Nanobody mutations against the core-binding (CB) domain-containing protein from Bacillota

The target is the core-binding (CB) domain-containing protein from Bacillota, and the binder is a nanobody (VHH).

Target sequence: MQSKPLTKLLEELEQELMRLGYTEGSLKFYRRRWKMLLDFAKSRGENYFSEQLGIDFVEKHFNILEKDFDKTLSQKDTQELRVIRMVGDFQLHHSVLRRYYKCLYPL
Starting nanobody: QVQLQESGGGLVQAGGSLRLSCAASGNISVSYIVGWYRQAPGKEREFVAGILSGSEKYADSVKGRFTISRDNAKNTVYLQMNSLKPEDTAVYYCAALELYTLERYWGQGTQVTVSS

Structure prediction before any mutation:
Amino acid sequence: MQSKPLTKLLEELEQELMRLGYTEGSLKFYRRRWKMLLDFAKSRGENYFSEQLGIDFVEKHFNILEKDFDKTLSQKDTQELRVIRMVGDFQLHHSVLRRYYKCLYPL
Amino acid sequence: QVQLQESGGGLVQAGGSLRLSCAASGNISVSYIVGWYRQAPGKEREFVAGILSGSEKYADSVKGRFTISRDNAKNTVYLQMNSLKPEDTAVYYCAALELYTLERYWGQGTQVTVSS
Repeated sequence: MQSKPLTKLLEELEQELMRLGYTEGSLKFYRRRWKMLLDFAKSRGENYFSEQLGIDFVEKHFNILEKDFDKTLSQKDTQELRVIRMVGDFQLHHSVLRRYYKCLYPL
Repeated sequence: QVQLQESGGGLVQAGGSLRLSCAASGNISVSYIVGWYRQAPGKEREFVAGILSGSEKYADSVKGRFTISRDNAKNTVYLQMNSLKPEDTAVYYCAALELYTLERYWGQGTQVTVSS
């Protein structure tokens, strides 16, 4: 049983990032990516987050498969993947895991 | 932790076909890029093909001849190699990258030899 629509999930996630003290710059970064994810989900007729939706989004919008994966991914690529992983972890744990707290400081 | 094991290599005549398999011992999910690399003697390892979710990428030298596919139920990735040429002779390695952890895994390799 799905627990809540993606729109509600992202609203709750944003409130939690604000509670944790994320900078306005970081919040703008996440809001932009979440808007893109919502539009992507809508274009596929999907109302709920899944790992499949997240990976398809990253592949489509950030060309991850075009990267030479025997080499280190860029910091930008890593940040894009983190956006999607954070949504998935929040859906499962109802919290923002400490591994994401680096976004409280300059990247 | 993922361990990768390649199979299906061997000796084949030019123009022939082979199918390589890469079986994973751990769970691989949609968050893994899985691909094939190859290395001929005295040369650097080069990308052959990769798959992420339902998207595929191929090196220009194999486009139209090689097809990568993934069977999630068997936890296995395949490389179908058609119209083989002597230039395809190499050790073929399966590789996987978990996108969230950026951990990489390599198989031990399987020899493909294409005789003229």

Everything below about structure or binding comes out of a computer model; none of it has been measured at the bench. Both chains are numbered straight along the sequences shown, so the nanobody numbers don't follow an antibody scheme.

When E56T + K57L is introduced into the starting nanobody, the complex with the target is predicted to be tighter. Both residues sit in CDR2. Lys57 lies against the target's Leu65, and its replacement Leu57 packs on Leu65 and also reaches the target's Glu66. Position 56 makes only a light contact with Leu65, as Glu or as Thr. A likely reason for the gain is that a nonpolar leucine suits the nonpolar Leu65 better than a charged lysine does, though the two mutations come together and Thr56 could have a share. Both are carried forward.

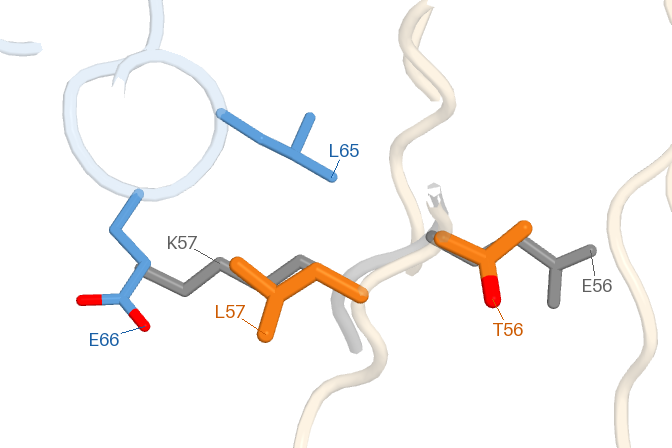
Close-up of E56T + K57L, with the old side chains in gray, the new ones in orange and the target's Leu65 and Glu66 in blue. In every panel, a dashed line is a polar contact in that particular model; the text follows the consensus of the predictions, so the two can differ.

Next is S29Y + R104I. Relative to the best design so far, predicted binding deteriorates badly, so neither mutation is kept. Ser29, in CDR1, only grazes the target's Glu51. Arg104, in CDR3, does much more: its side chain hydrogen-bonds to the backbone of the target's Phe69 and Lys71, and it also packs on Phe69. The model doesn't settle on a reliable placement for the new design, so there are no new contacts to compare. Isoleucine can't form those hydrogen bonds, which probably hurts, but the effect of Tyr29 isn't separated from it.

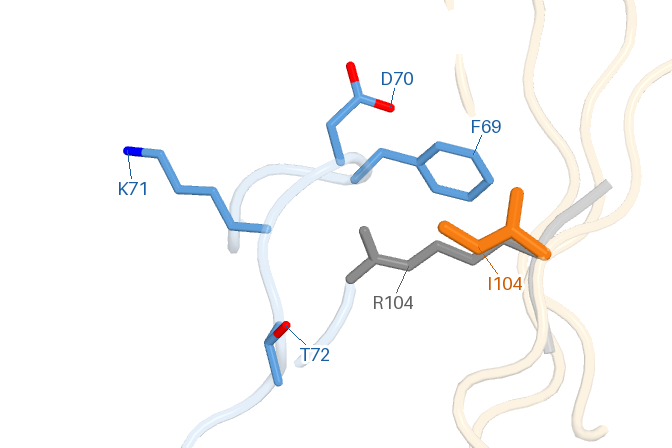
Close-up of R104I, with the target's Phe69, Asp70, Lys71 and Thr72.

The third design carries I33E + L97N. The effect on target engagement is predicted to be a large reduction relative to the best design so far, which stays as it is. Ile33, in CDR1, packs on the target's Ile64 and Leu65, while Leu97, in CDR3, packs on the target's Phe69. Both are nonpolar side chains on largely nonpolar neighbors. Glutamate brings a charge and asparagine a polar amide, so the likely problem is polarity in a greasy area. The binding mode is no longer predicted with confidence, and the pair doesn't tell us which mutation does more damage.

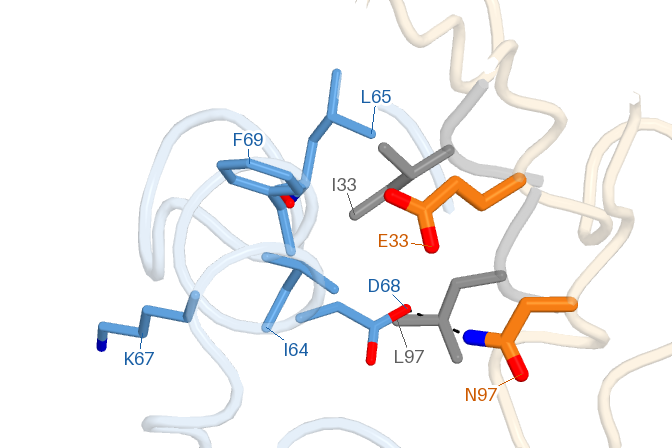
Close-up of I33E + L97N, with the target's Ile64, Leu65, Lys67, Asp68 and Phe69.

After L52S + S53N, the binder likely binds far more loosely, and the mutations are dropped. These are neighbors in CDR2 with different jobs. Leu52 packs on the target's Ile55, Glu59 and Leu65, and Ser53 hydrogen-bonds to the target's Gln52 and Asp56. With both changed, the model can't place the binder reliably. Serine is smaller and more polar than leucine, so it probably can't replace the packing at 52. Whether Asn53 is also harmful remains open.

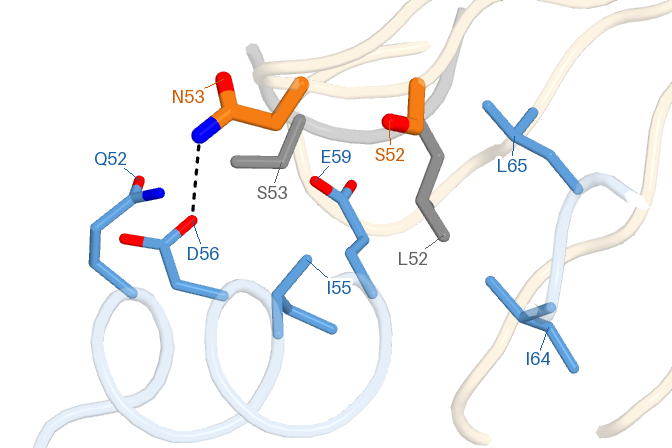
Close-up of L52S + S53N, with the target's Gln52, Ile55, Asp56, Glu59, Ile64 and Leu65.

When S53T + L57A is introduced, the complex with the target is predicted to be far weaker, and the best design so far is unchanged. Ser53 has its hydrogen bonds to the target's Gln52 and Asp56. Leu57, the residue gained earlier, packs on the target's Leu65 and Glu66. Again no trustworthy binding pose comes out. Threonine keeps a hydroxyl but adds bulk, while alanine has much less surface to offer than leucine. The lost size at 57 is a reasonable suspect, but this pair can't settle it.

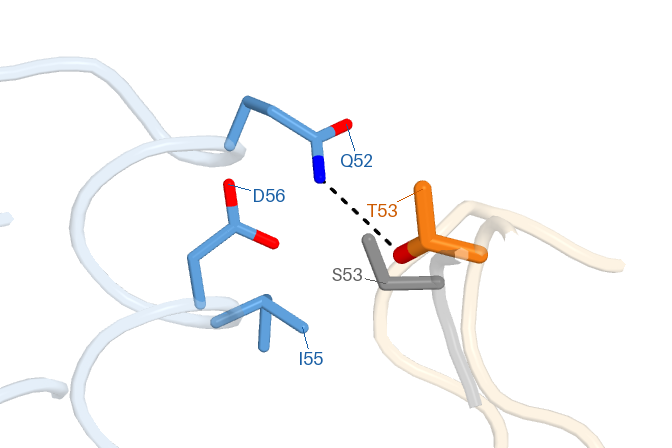
Close-up of S53T, with the target's Gln52, Ile55 and Asp56.

Now L52Y + A96L. Relative to the best design so far, binding is expected to deteriorate by a large margin, so both mutations are left out. Leu52 in CDR2 has the same packing as before, on the target's Ile55, Glu59 and Leu65. Ala96 in CDR3 has no steady contact with the target. The predicted pose is lost, so we can't see where Tyr52 or Leu96 would go. One possibility is that tyrosine is too large for the space leucine fills, but a bulkier residue at 96 could be to blame as well.

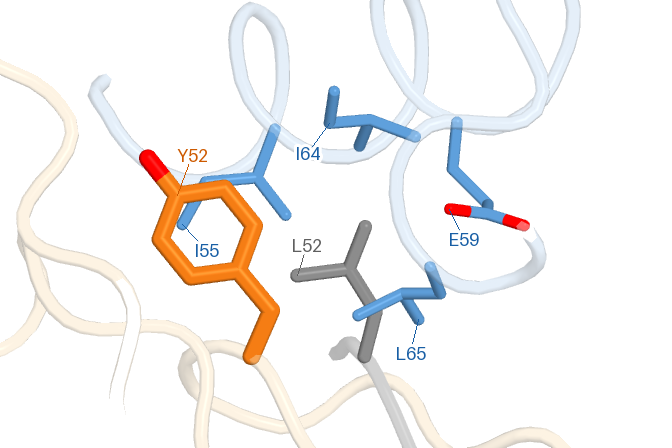
Close-up of L52Y, with the target's Ile55, Glu59, Ile64 and Leu65.

I33T is a single mutation, in CDR1. Its effect on target engagement is a predicted improvement relative to the best design so far, and it's carried forward. Ile33 packs on the target's Ile64 and Leu65. Thr33 keeps the contact with Leu65, gives up Ile64, and hydrogen-bonds to the target's Asp68. There are changes elsewhere too: the binder's Tyr100 gains a hydrogen bond to the target's Glu51 and packing on Leu81, while Ser53 loses its hydrogen bond to Gln52. The likely attraction of threonine is that it offers a hydroxyl to an acidic residue while staying partly nonpolar.

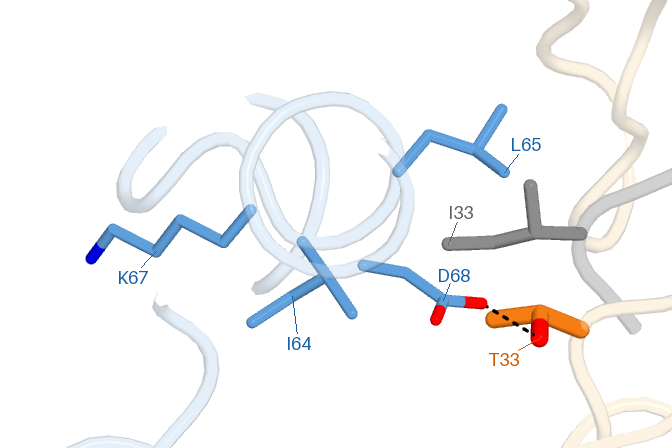
Close-up of I33T, with the target's Ile64, Leu65, Lys67 and Asp68.

After G50Y, the binder likely binds much more loosely, and glycine stays. Gly50 is in CDR2 and makes only a slight contact with the target's Leu65. That might look like an invitation to fill space with a big aromatic ring, but the model no longer finds a dependable pose. Since this is a lone mutation, the predicted loss belongs to it. The probable reason is size: glycine has no side chain, and tyrosine's is large.

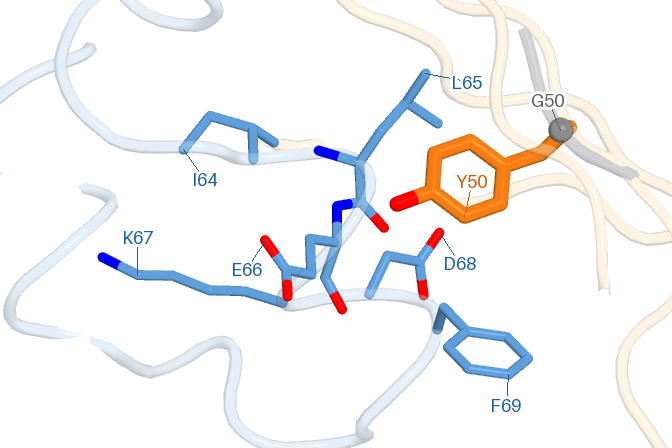
Close-up of G50Y, laid onto the earlier design's pose, with the target's Ile64, Leu65, Glu66, Lys67, Asp68 and Phe69.

When S31H + I51Q is introduced, the complex with the target is predicted to be tighter, and both mutations join the best design so far. Ser31, in CDR1, only brushes the target's Glu51 and Ile55. His31 packs on both and hydrogen-bonds to Glu51. In CDR2, position 51 has a faint contact with the target's Leu65 whether it's Ile or Gln. The visible change is therefore at 31, where the larger histidine probably reaches more of the target, but I51Q hasn't been tested alone and may contribute.

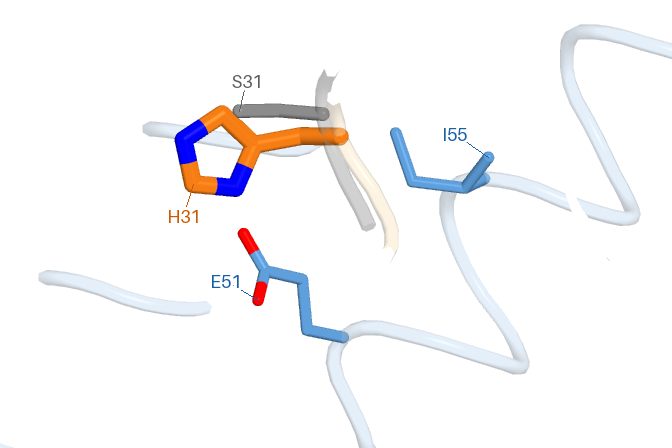
Close-up of S31H, with the target's Glu51 and Ile55.

Y100T + L102V changes two CDR3 positions. Relative to the best design so far, predicted binding deteriorates severely, and neither mutation is kept. This time there are new contacts to look at. The binder's Tyr100 hydrogen-bonds to the target's Glu51 and packs on Arg85; Thr100 keeps only the Arg85 packing. Leu102 lightly touches the target's Leu73 and Thr78, and Val102 packs on Thr78 instead. The likely cost is the lost hydrogen bond and aromatic ring at 100, though L102V isn't cleared by this pair.

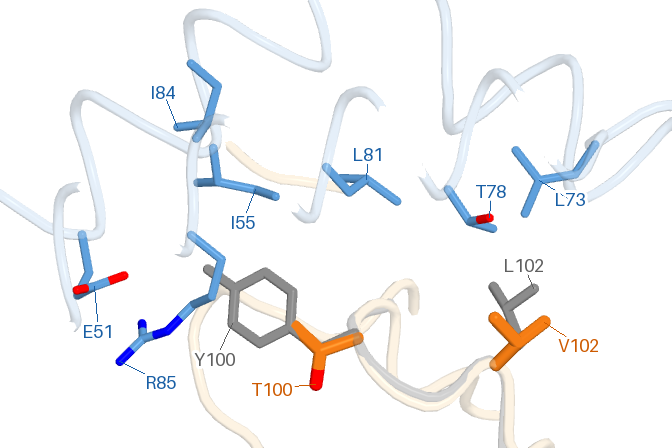
Close-up of Y100T + L102V, with the target's Glu51, Ile55, Leu73, Thr78, Leu81, Ile84 and Arg85.

With H31N + Y32W, both in CDR1, the effect on target engagement is predicted to be comparable to the best design so far, which is left as it is. Asn31 still packs on the target's Ile55 but loses both the packing and the hydrogen bond to Glu51. Position 32 has no steady target contact as Tyr or as Trp. Elsewhere, the backbone of the binder's Tyr100 gains a hydrogen bond to the target's Arg85. That may offset the loss at 31, but the contacts alone don't prove it.

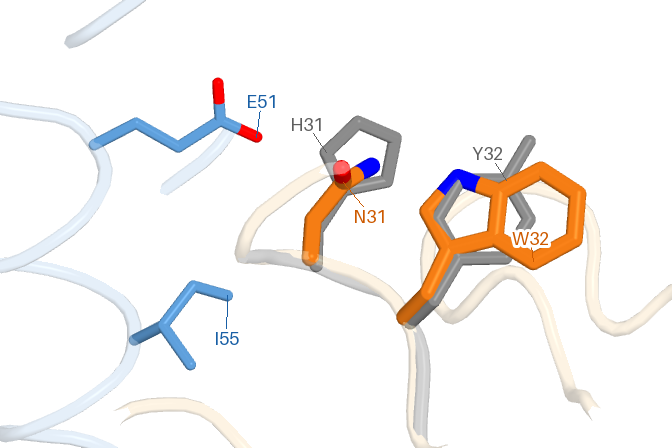
Close-up of H31N + Y32W, with the target's Glu51 and Ile55.

After V34W, the binder likely binds as before, so the best design so far keeps its valine. Val34 belongs to CDR1 but has no steady contact with the target, and neither does Trp34. A large aromatic side chain can't add much to an interface it doesn't reach, which probably explains the flat result.

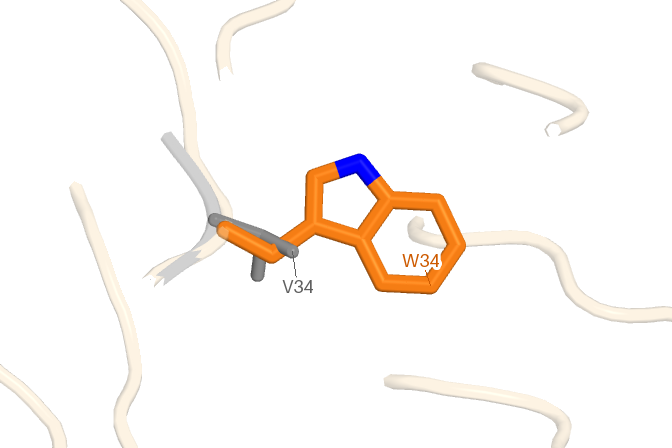
Close-up of V34W, where no target residue is close enough to be drawn.

When V30H + G50Y is introduced, the complex with the target is predicted to be far weaker, and both mutations are rejected. Val30, in CDR1, packs on the target's Glu51 and Gln52. Gly50 is the CDR2 position with the slight Leu65 contact. No credible pose is predicted. G50Y is enough for a large predicted loss by itself, so bulk at 50 probably accounts for much of this one. That leaves V30H essentially untested: the result doesn't show that histidine is bad at 30.

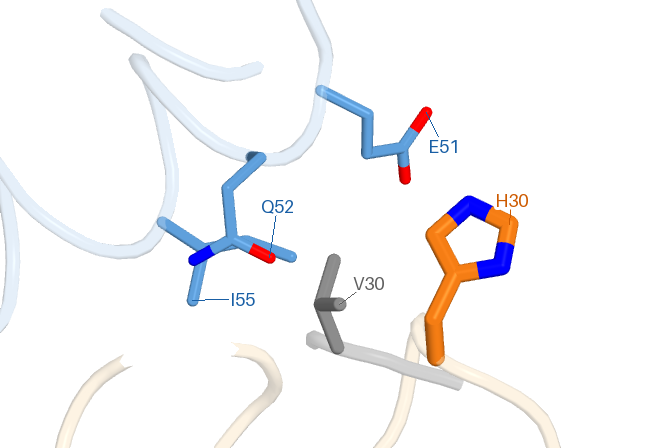
Close-up of V30H, with the target's Glu51, Gln52 and Ile55.

S55H is another single mutation in CDR2. Relative to the best design so far, predicted binding persists about unchanged, and serine stays. Ser55 packs on the target's Glu59, and so does His55. The larger ring brings no new target residue into contact, which fits the lack of a predicted gain.

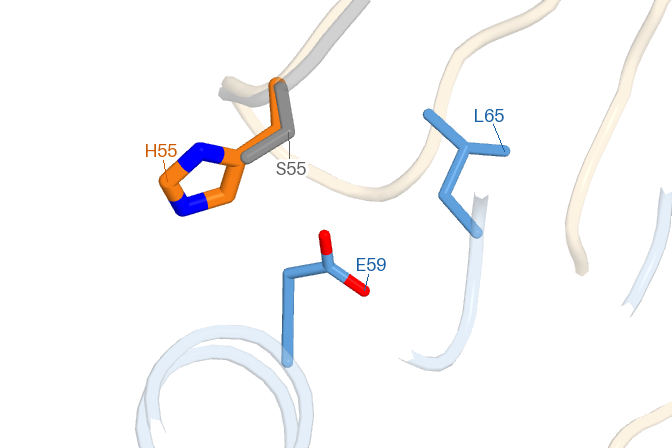
Close-up of S55H, with the target's Glu59 and Leu65.

For H31N + V34W, the effect on target engagement is again predicted to be comparable to the best design so far, and nothing is carried forward. Asn31 packs on the target's Ile55 and loses its contacts with Glu51, while position 34 stays away from the target. V34W makes about no difference alone, so H31N probably costs little here. That's a useful caution: the hydrogen bond from His31 to Glu51 looks attractive, but the predictions don't show it to be essential.

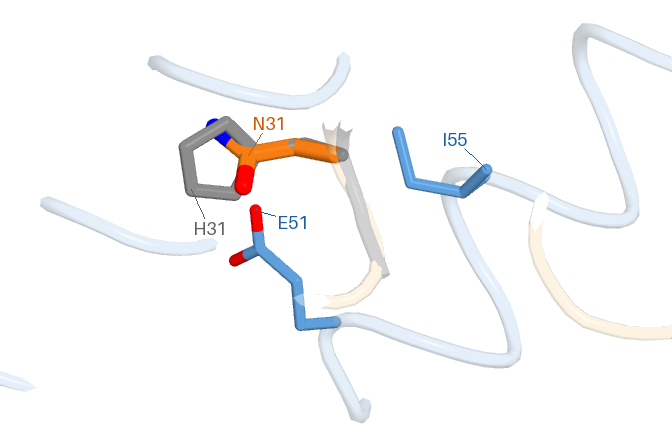
Close-up of H31N, with the target's Glu51 and Ile55.

After L57A + Y100H, the binder likely binds far more loosely, and the best design so far stands. Leu57 in CDR2 now packs on the target's Leu65, Glu66 and Phe69. The binder's Tyr100 in CDR3 has its hydrogen bond to Glu51 and its packing on Arg85. The model gives no reliable pose for the changed design. Alanine is probably too small to cover what leucine covers, and histidine, though aromatic, is smaller than tyrosine. Which of these matters more can't be read from the pair.

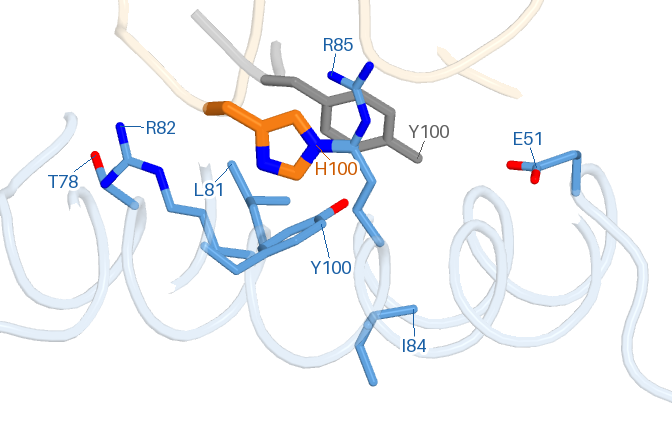
Close-up of Y100H in the binder, with the target's Glu51, Thr78, Leu81, Arg82, Ile84, Arg85 and its own Tyr100.

When V30I + S53F is introduced, the complex with the target is predicted to be weaker, a plain loss rather than a collapse, and the mutations aren't kept. Ile30 holds the packing on the target's Glu51 and Gln52 and adds Ile55. Phe53 packs on Gln52 and Asp56, but the hydrogen bond from Ser53 to Asp56 is gone. A nonpolar phenylalanine side chain can't replace that bond, so position 53 is the likelier source of the loss, with V30I not ruled out.

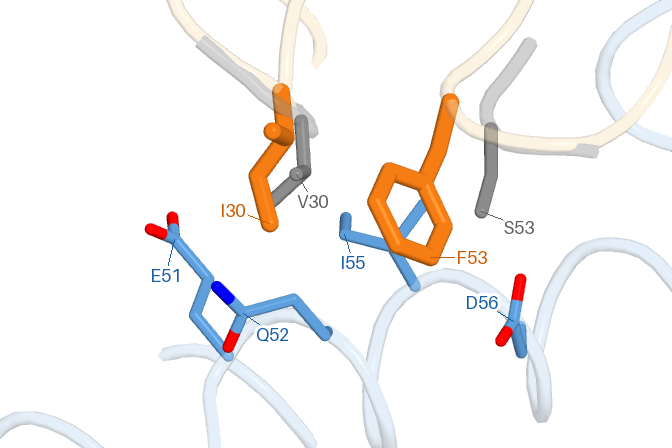
Close-up of V30I + S53F, with the target's Glu51, Gln52, Ile55 and Asp56.

The overall best is therefore the design that carries S31H, I33T, I51Q, E56T and K57L. It's predicted to bind far better than the starting nanobody.

Final sequence: QVQLQESGGGLVQAGGSLRLSCAASGNISVHYTVGWYRQAPGKEREFVAGQLSGSTLYADSVKGRFTISRDNAKNTVYLQMNSLKPEDTAVYYCAALELYTLERYWGQGTQVTVSS

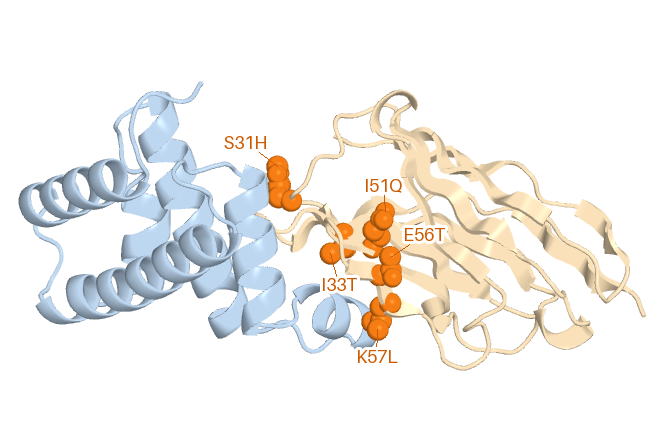
The whole final complex, with the target in pale blue, the binder in pale orange and the side chains that differ from the start as orange spheres.

So what does this target want from a binder? The predictions favor a nonpolar core with polar contacts around it. In CDR2, that means leucine at 52, against the target's Ile55, Glu59, Ile64 and Leu65, and leucine at 57, against Leu65, Glu66 and Phe69. Replacing either goes with a large predicted loss, though always alongside a second mutation. Leu99 in CDR3 also packs on Ile64 and Leu81, but it was never varied.

The polar positions want particular partners. Threonine at 33 suits Leu65 and Asp68, and this is one of the clearer lessons because I33T was tested alone. Serine at 53 hydrogen-bonds to Asp56, and every design that replaces it is predicted to be worse, again only in pairs. In CDR3, tyrosine at 100 serves Glu51 and Arg85. Arginine at 104 forms a salt bridge with Asp68 in the final model, so a positive charge makes sense there. Evidence for both of these also comes from paired mutations.

Position 31 is more tolerant: histidine and asparagine come out about equal. Serine or histidine works at 55, and position 34 has little influence on the interface.

As for what to avoid, the firmest warning is tyrosine at Gly50. Beyond that, the predictions speak against shrinking Leu57, and against trading hydrogen-bonding side chains at 53 or 104 for purely nonpolar ones. A glutamate at 33, close to the target's Asp68, also looks like a poor bet, since like charges repel.